# Reading an Interface One Substitution at a Time

How does a small helical protein hold a surface that is greasy in the middle and charged around the rim? The target here, a helix-turn-helix transcriptional regulator from Caldilineaceae, poses that problem. Its site offers valine, leucine, isoleucine and tyrosine side chains, ringed by acidic residues with a few arginines among them. A binder needs nonpolar surface for the center and well-placed polar or charged groups for the edge. Everything below about structure or binding comes from computation; nothing has been measured at the bench.

Target: MVAEPEMLEDIRDYDDARQRLAAGEEVVPSQVVYAILDGENPLRVWREHRHLTQQELADRAGISKPYLSQLEAGKRTGTTDVLARLAETLNLTIDDIVR

Starting binder: SMSEEELIEKILREMRKIFSPEEYPVFYRTFKRRVKEKGVEDMSIEDLKDIIKEALKKVHKEAGTNAKIILKAHKSVMKLLEQ

The predicted pose of the binder on its target:
């Protein structure tokens, strides 16, 4: 005799685990890690990982593209408010995008 | 002035705080080997940065350490190098 209820419970547990992965944790490619470790600007690396142009990110963060370009080049530091908007747009924290 | 040896000990202490008991030995092994190969007396800050990068990449690859933990460790140690 086969216990169908046990099989259904196992399937539900599998689906629940999959939903938690989909909802919560970003898998970050090693390429992002290595680029930042090798000295590339974190803001630029993460923007490119999100498949956003400078113009698209600047528009969403409410800053000019030239200003974003200076932030990515390390020529300007940015205010906390600007950094917070950039991080939020990228679905990151400020700590993720600053050096 | 304070020695490179003191800076090296500060780096190891910071990494010990951040990494788990499984992760820290992976960092330590590579870091100490490369420091020994270069020699503390001949160590530049740029050499130390290169050694740190290599050791962090080893932790990421060998221990499978989460990317954000690696990047946090890197940022923390770079602040130490600023003094």
């Amino acid at each position: 005799m086969v216990a169908e209820p046990e099989m259904l419970e196992d399937i539900r547990d599998y689906d629940d685990a999959r939903q938690r992965l989909a909802a919560g944790e970003e898998v970050v490619p090693s390429q992002v890690v290595y680029a930042i470790l090798d000295g590339e600007n974190p803001l630029r690396v993460w923007r490119e990982h999100r498949h956003l142009t400078q113009q698209e990110l600047a528009d969403r963060a409410g800053i000019s593209k030239p200003y974003l370009s200076q932030l990515e080049a390390g020529k300007r530091t940015g205010t906390t408010d600007v950094l917070a908007r950039l991080a939020e747009t990228l679905n990151l924290t400020i700590d993720d995008i600053v050096r | 002035s304070m020695s490179e040896e003191e800076l090296i000990e500060k780096i190891l202490r910071e990494m010990r705080k951040i990494f788990s008991p499984e992760e820290y030995p992976v960092f330590y092994r590579t870091f100490k080997r490369r420091v020994k190969e270069k020699g503390v007396e001949d160590m530049s800050i740029e050499d130390l940065k290169d050694i740190i990068k290599e050791a962090l990449k080893k932790v990421h690859k060998e221990a499978g350490t989460n990317a954000k933990i690696i990047l946090k460790a890197h940022k923390s140690v770079m602040k130490l190098l600023e003094q």

In the starting model, binder helices 3 and 4 do most of the work. Binder L56, I70 and L71 cover the greasy center around target L37, while binder K57, K68 and K75 pair with target D38, D96 and D95. Each round below tests substitutions on the baseline, the best design so far.

## Round 1: K61E

Does K61E compromise recognition of the target? Binder K61, on helix 3, makes only slight contact with target Y34, and the substitution reverses its charge.

No, predicted recognition is essentially unaffected, and the baseline stays. E61 now hydrogen-bonds to target Y34, and binder K53 gains a salt bridge with target D38. Perhaps one polar contact at the margin adds little.

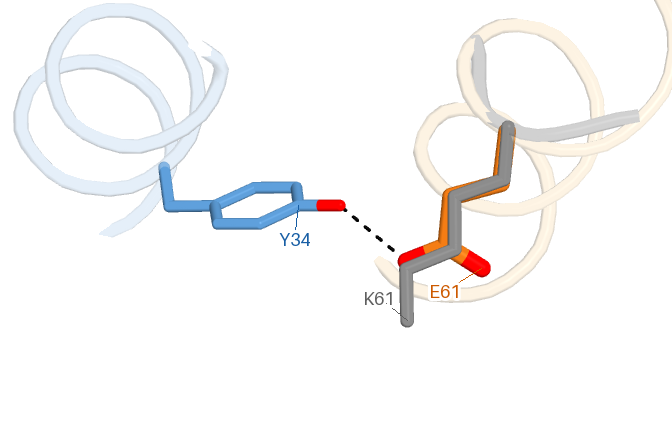
K61E on the binder, with target Y34; the old side chain is gray, the new one orange and the target's residue blue. Throughout, dashed lines are the polar contacts of just the one model drawn; the description keeps to bonds found in a majority of the models.

## Round 2: K53L/K57N/K75Y

Is binding to the target enhanced by the K53L/K57N/K75Y variant? Binder K53 lies against target L37. Binder K57 touches target Y34 and L37 and pairs with D38. Binder K75, on helix 4, pairs with target D95, hydrogen-bonds to the backbone of D95 and V98, and rests on V98 and R99.

No, predicted binding is greatly diminished, and the baseline stays. The model offers no dependable placement, so there are no new contacts to read. All three substitutions remove a positive charge beside an acidic rim, which may be the trouble, though their effects can't be separated.

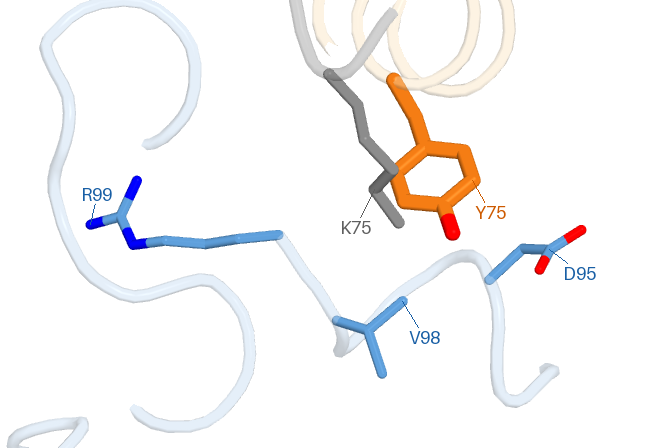
K75Y on the binder, with target D95, V98 and R99.

## Round 3: K53H/K57N/I70L/K75S

I only have budget for variants that improve binding. Does K53H/K57N/I70L/K75S qualify? Binder K53, K57 and K75 have the contacts described in round 2, and binder I70 sits against target V33 and L37.

It doesn't; predicted binding falls steeply and the baseline stays. Again no trustworthy pose emerges. I70L keeps a nonpolar side chain of similar size, so the lost charges at K57 and K75 look like likelier suspects, but only as an inference.

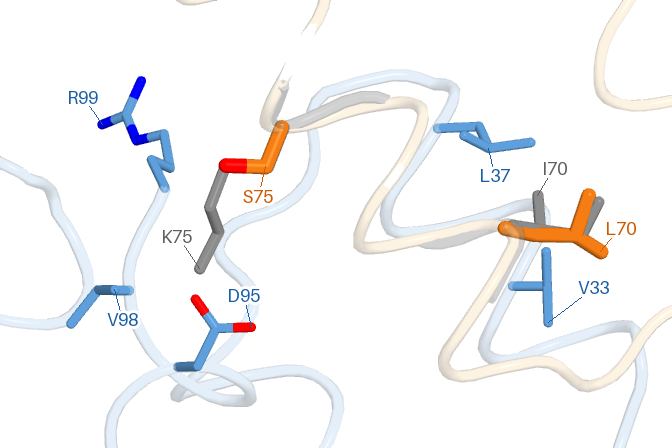
K75S and I70L on the binder, with target V33, L37, D95, V98 and R99.

## Round 4: K61T/K68E/H74L/K75N

When you have a moment, how does the K61T/K68E/H74L/K75N variant compare with the baseline in its affinity for the target? Binder K61 grazes target Y34, K68 pairs with target D96, H74 lies against target L37, and K75 holds D95 and its neighbors.

It falls far short in the predictions, so the baseline stays. No reliable pose is available. K68E sets a negative charge near target D96, where repulsion is a reasonable guess, but three other substitutions share the blame.

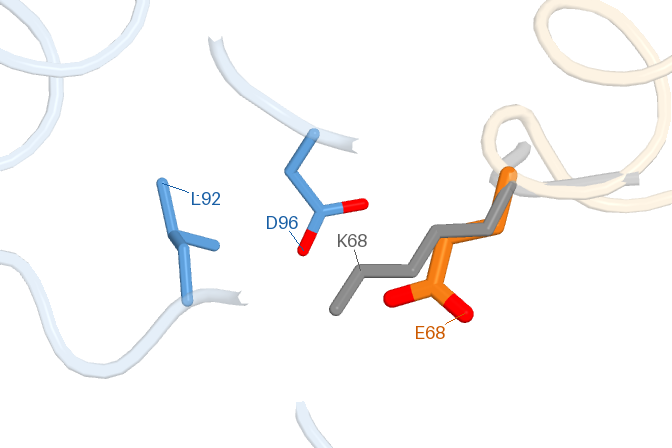
K68E on the binder, with target L92 and D96.

## Round 5: S20T/D50K/H60F

Does S20T/D50K/H60F compromise recognition of the target? Binder S20 and D50 have no steady contact with the target. Binder H60 hydrogen-bonds to target S30 and lies against V33 and Y34.

No, predicted recognition improves, and this variant becomes the baseline. F60 gives up the hydrogen bond but rests on target S30, V33 and Y34. T20 lightly touches target Y14 and R18, K50 still touches nothing steadily, and K53 now pairs with target D38. A nonpolar aromatic ring plausibly suits the V33 and Y34 surface, though the three substitutions arrive together.

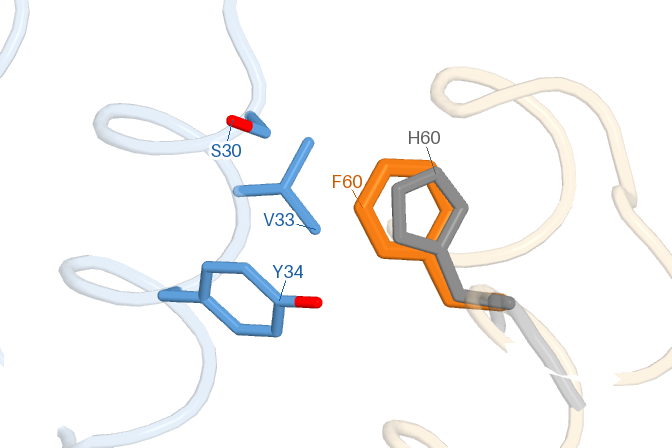
H60F on the binder, with target S30, V33 and Y34.

## Round 6: K53Q

Is binding to the target enhanced by the K53Q variant? In the new baseline, binder K53 lies against target L37 and D38 and forms a salt bridge with D38.

Yes, predicted binding is enhanced, and K53Q joins the baseline. Q53 loses the salt bridge but hydrogen-bonds to the backbone of target L37 while still resting on its side chain. As the only change, it earns the credit. A neutral polar side chain may fit this border between greasy and charged surface better than a full charge.

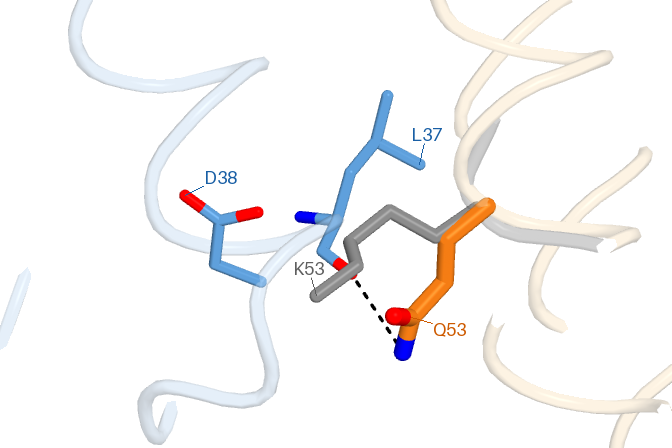
K53Q on the binder, with target L37 and D38.

## Round 7: Q53A/L56F/K57A/L71N

I only have budget for variants that improve binding. Does Q53A/L56F/K57A/L71N qualify? Binder Q53 and L56 both meet target L37, K57 adds Y34 and the D38 salt bridge, and L71 sits against target V33 and I36.

It doesn't; predicted binding drops sharply, and the baseline stays. With no dependable pose, the contacts can't assign blame. L71N does put a polar group where the target is nonpolar, a probable contributor.

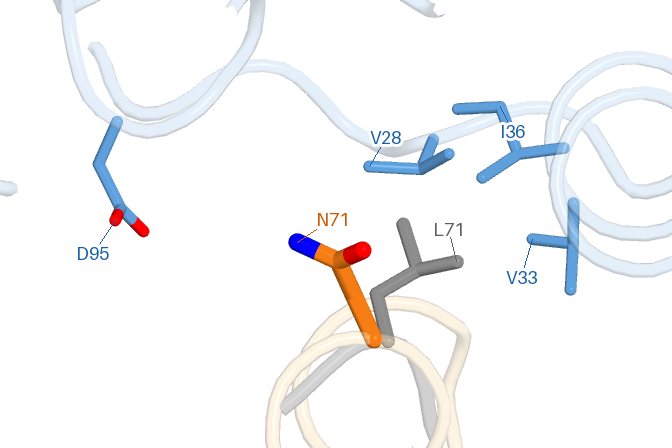
L71N on the binder, with target V28, V33, I36 and D95.

## Round 8: K68Q/L71N/K75R

When you have a moment, how does the K68Q/L71N/K75R variant compare with the baseline in its affinity for the target? Binder K68 lies against target V28 and pairs with D96. Binder L71 covers V33 and I36, and K75 pairs with D95, hydrogen-bonds to the backbone of D95 and V98, and touches R99.

It falls far short by prediction, and the baseline stays. No pose can be trusted here either. K75R preserves the positive charge, so losing charge at 75 can't be the explanation this time; the polar N71 is one plausible cause among the three.

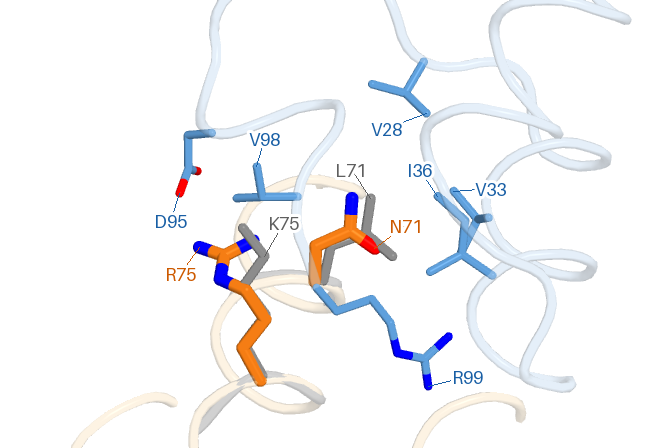
K75R and L71N on the binder, with target V28, V33, I36, D95, V98 and R99.

## Round 9: K57W/K68H/I70V/L71I

Does K57W/K68H/I70V/L71I compromise recognition of the target? Binder K57 touches target Y34 and L37 and pairs with D38; K68 meets V28 and D96; I70 meets L37; L71 meets V33 and I36.

Yes, predicted recognition is compromised, though a usable pose survives, and the baseline stays. The binder shifts. W57 spreads over target S30, V33, Y34 and L37 but has no salt bridge, H68 keeps only a hydrogen bond to D96, and I71 loses V33. F60 also leaves Y34. More greasy contact at 57 apparently doesn't make up for these losses.

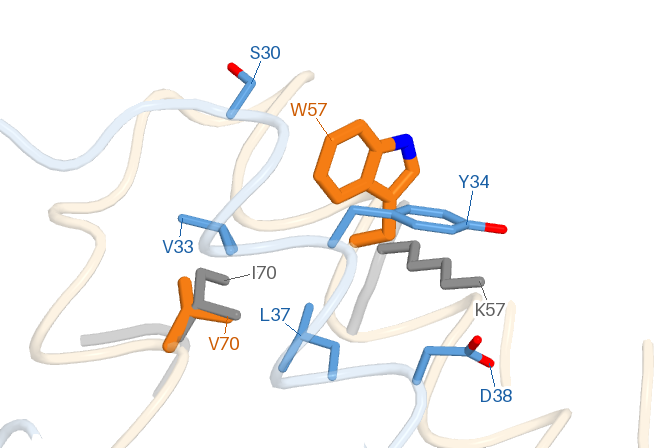
K57W and I70V on the binder, with target S30, V33, Y34, L37 and D38.

## Round 10: Q53Y/K61V/I70W/K75N

Is binding to the target enhanced by the Q53Y/K61V/I70W/K75N variant? Binder Q53 holds target L37 by its backbone and side chain, K61 skims Y34, I70 rests on L37, and K75 anchors at D95, V98 and R99.

No, predicted binding is greatly diminished, and the baseline stays. The model settles on no reliable pose. Y53 and W70 are much bulkier than the residues they replace, so crowding near L37 is possible, as is the loss of K75's charge.

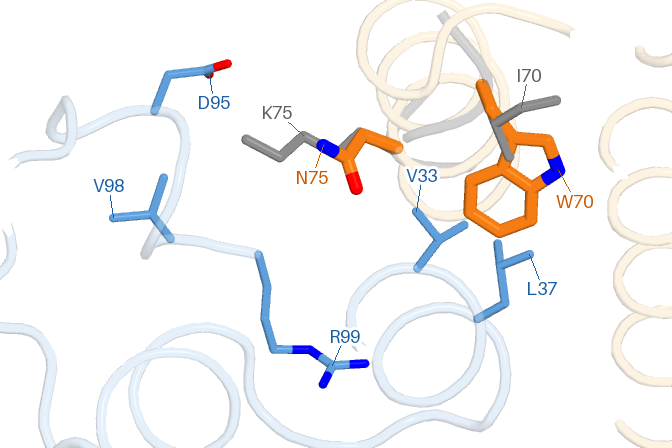
K75N and I70W on the binder, with target V33, L37, D95, V98 and R99.

## Round 11: K61E

I only have budget for variants that improve binding. Does K61E qualify, now that the baseline has changed? Binder K61 still makes only glancing contact with target Y34.

It doesn't; predicted binding is flat, as in round 1, and the baseline stays. E61 hydrogen-bonds to target Y34 and lies against it. The added contact brings no visible benefit, which suggests a tolerant position.

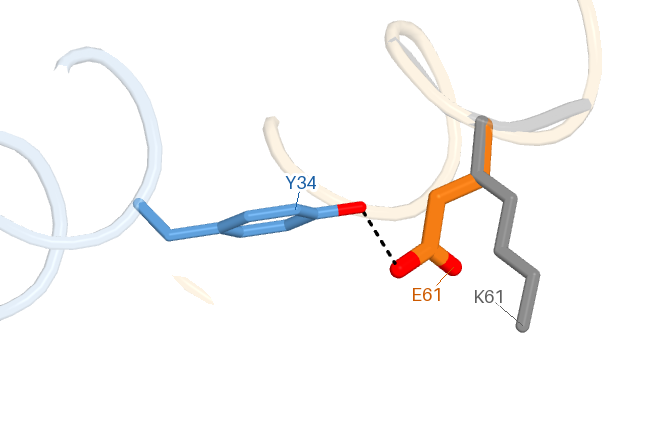
K61E on the binder, with target Y34.

## Round 12: L7K/R33E/A67G/H74Y

When you have a moment, how does the L7K/R33E/A67G/H74Y variant compare with the baseline in its affinity for the target? Binder L7 and R33 have no steady target contact, A67 rests on target V28, and H74 rests on L37.

It outperforms the baseline in the predictions and replaces it. Y74 reaches target I36 as well as L37, G67 only brushes V28 and V33, and binder I70 regains V33. K7 and E33 remain without steady contact. The larger aromatic ring at 74 is a plausible source of the gain, but nothing isolates it.

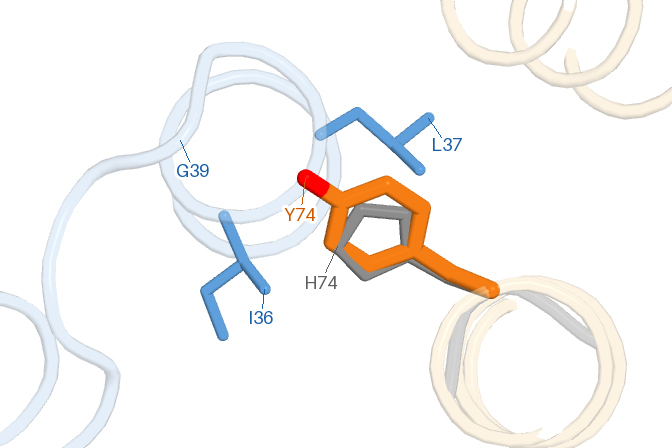
H74Y on the binder, with target I36, L37 and G39.

## Round 13: F60M/K68R/Y74H

Does F60M/K68R/Y74H compromise recognition of the target? Binder F60 covers target S30, V33 and Y34. Binder K68 now rests on L21 and V28 and pairs with both E25 and D96. Binder Y74 covers I36 and L37.

Yes, predicted recognition is compromised, and the baseline stays. M60 keeps the same neighbors, R68 keeps both salt bridges and adds a hydrogen bond to the backbone of target E26, and H74 loses I36. Giving up aromatic surface at 60 and nonpolar contact at 74 may both matter.

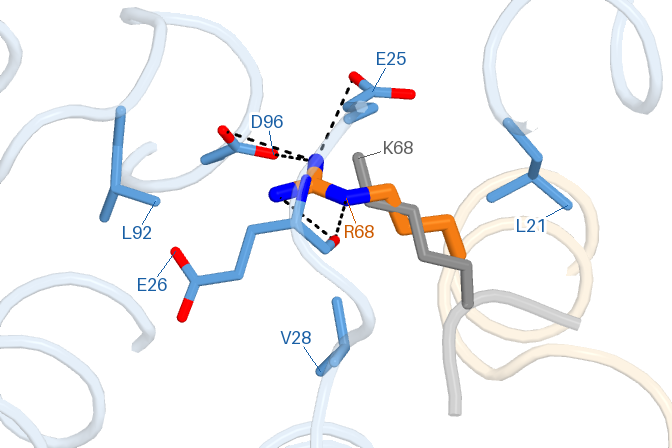
K68R on the binder, with target L21, E25, E26, V28, L92 and D96.

## Round 14: Q53K/K61E/K68R/Y74Q

Is binding to the target enhanced by the Q53K/K61E/K68R/Y74Q variant? Binder Q53 and Y74 both meet target L37, with Y74 also touching I36; K61 brushes Y34; K68 spans L21, V28, E25 and D96.

No, predicted binding is essentially unaltered, and the baseline stays. K53 pairs with target D38, E61 hydrogen-bonds to Y34, R68 keeps its two salt bridges, and Q74 hydrogen-bonds to the backbone of L37. Polar gains may be offsetting lost nonpolar contact, including I69's with L21 and I70's with V33.

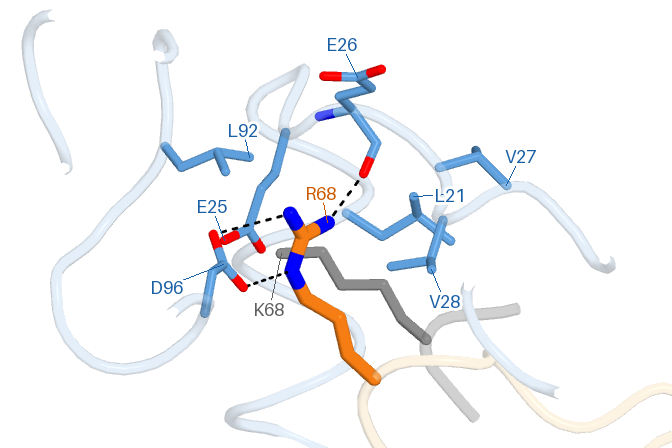
K68R on the binder, with target L21, E25, E26, V27, V28, L92 and D96.

## Round 15: N66M

I only have budget for variants that improve binding. Does N66M qualify? Binder N66 lies in a loop with no steady target contact.

It doesn't; predicted binding is flat and the baseline stays. M66 finds target A22, but K68 lets go of L21. The small trade may simply cancel out.

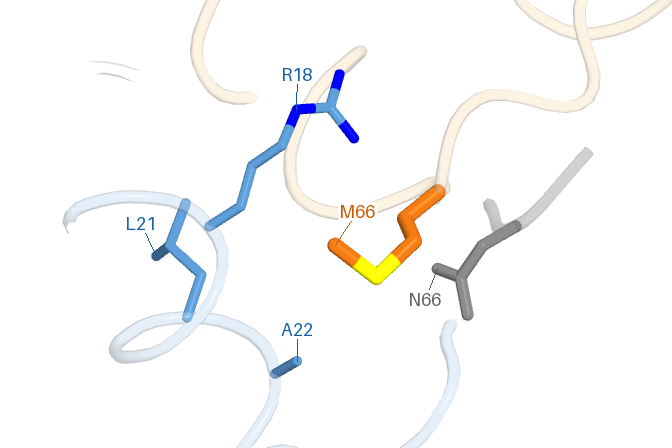
N66M on the binder, with target R18, L21 and A22.

## Round 16: E46D

When you have a moment, how does the E46D variant compare with the baseline in its affinity for the target? Binder E46, on helix 3, has no steady contact with the target.

It matches the baseline closely in the predictions, so the baseline stays. D46 touches nothing steadily either. The charge is kept and the site is remote, so little change is expected.

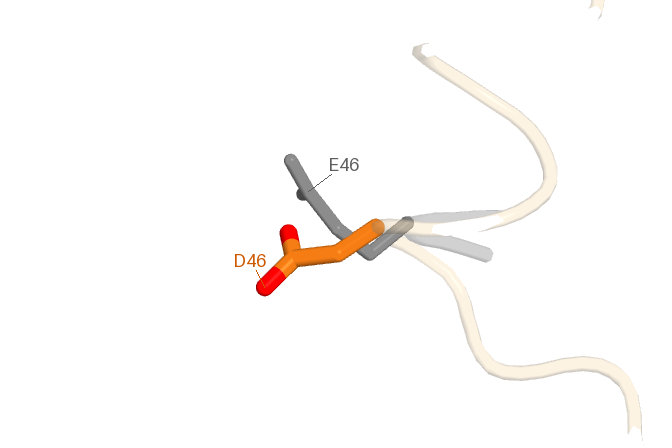
E46D on the binder, with no target residue close enough to be drawn.

## Round 17: I69V

Does I69V compromise recognition of the target? Binder I69, on helix 4, rests against target R18 and L21.

No, predicted recognition is unaffected, and the baseline stays. The shorter V69 loses both contacts, and K68 loses L21. This edge contact seems to contribute little.

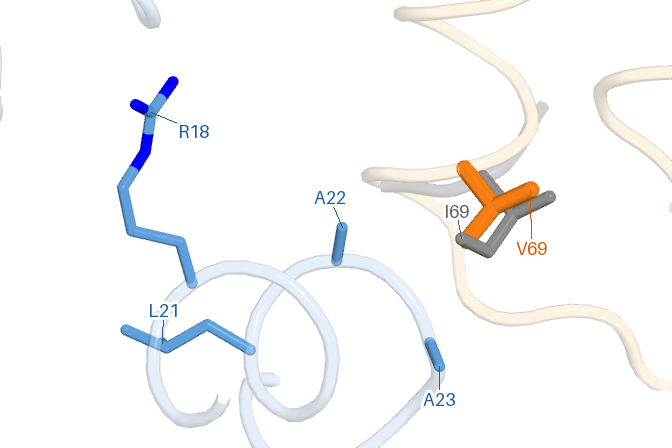
I69V on the binder, with target R18, L21, A22 and A23.

## Round 18: I18N/K68F/I70R/K75W

Is binding to the target enhanced by the I18N/K68F/I70R/K75W variant? The backbone of binder I18 hydrogen-bonds to target R18. Binder K68 pairs with E25 and D96, I70 covers V33 and L37, and K75 holds D95, V98 and R99.

No, predicted binding is greatly diminished, and the baseline stays. No dependable pose remains. The chemistry is swapped around: nonpolar rings replace lysines facing acids, and a charge replaces a nonpolar side chain at the greasy center. That mismatch is a likely cause, shared among the substitutions.

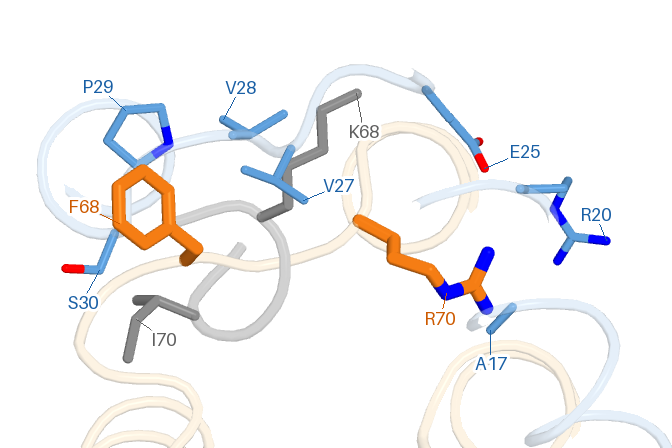
K68F and I70R on the binder, with target A17, R20, E25, V27, V28, P29 and S30.

## What this target wants from a binder

The best design is the one adopted in round 12, which also carries the substitutions from rounds 5 and 6. It is predicted to bind far better than the starting binder.

Final binder: SMSEEEKIEKILREMRKIFTPEEYPVFYRTFKERVKEKGVEDMSIEDLKKIIQEALKKVFKEAGTNGKIILKAYKSVMKLLEQ

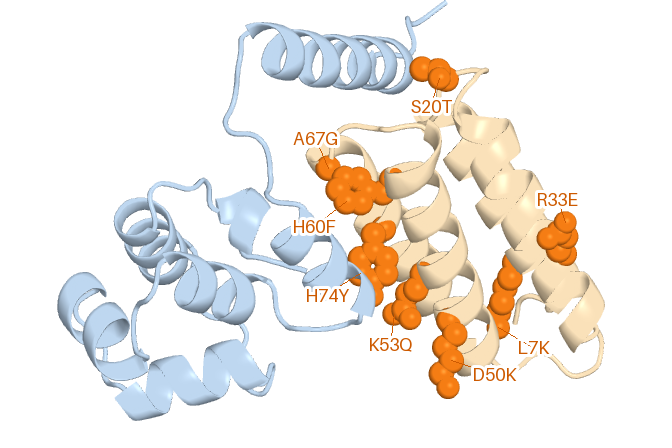
The whole final complex, with the target pale blue, the binder pale orange, and side chains that differ from the start as orange spheres.

The predictions favor a nonpolar core on the binder, with L56, I70 and L71 set against target V33, I36 and L37. Polar, charged or much bulkier replacements there appear only in variants that fail badly, and even the mild I70V and L71I sit in one that declines. None of these was tested alone.

Aromatic side chains look favorable at 60 and 74, beside that core. F60 and Y74 each arrive in an improved group, and the group that loses both declines. Still, Q74 is tolerated in one mixed variant, so an aromatic there is a preference rather than a rule.

At the acidic rim, the predictions favor keeping lysine at 57 and 75, facing target D38 and D95. Every variant that changes either one does worse, always alongside other substitutions. K75R belongs to such a group, so positive charge alone may not be enough at 75. Position 68 wants a positive charge near E25 and D96: arginine appears in one variant that holds level and one that declines, while glutamate, glutamine and phenylalanine appear only in collapses.

Position 53 gives the clearest lesson, because K53Q was tested alone: glutamine, bonded to the backbone of L37, is predicted to beat a lysine paired with D38. Positions 46, 61, 66 and 69 each tolerate the single substitution tried there, so they offer freedom but little expected gain. Above all, avoid trading away the lysines at the rim or putting polar groups into the greasy center.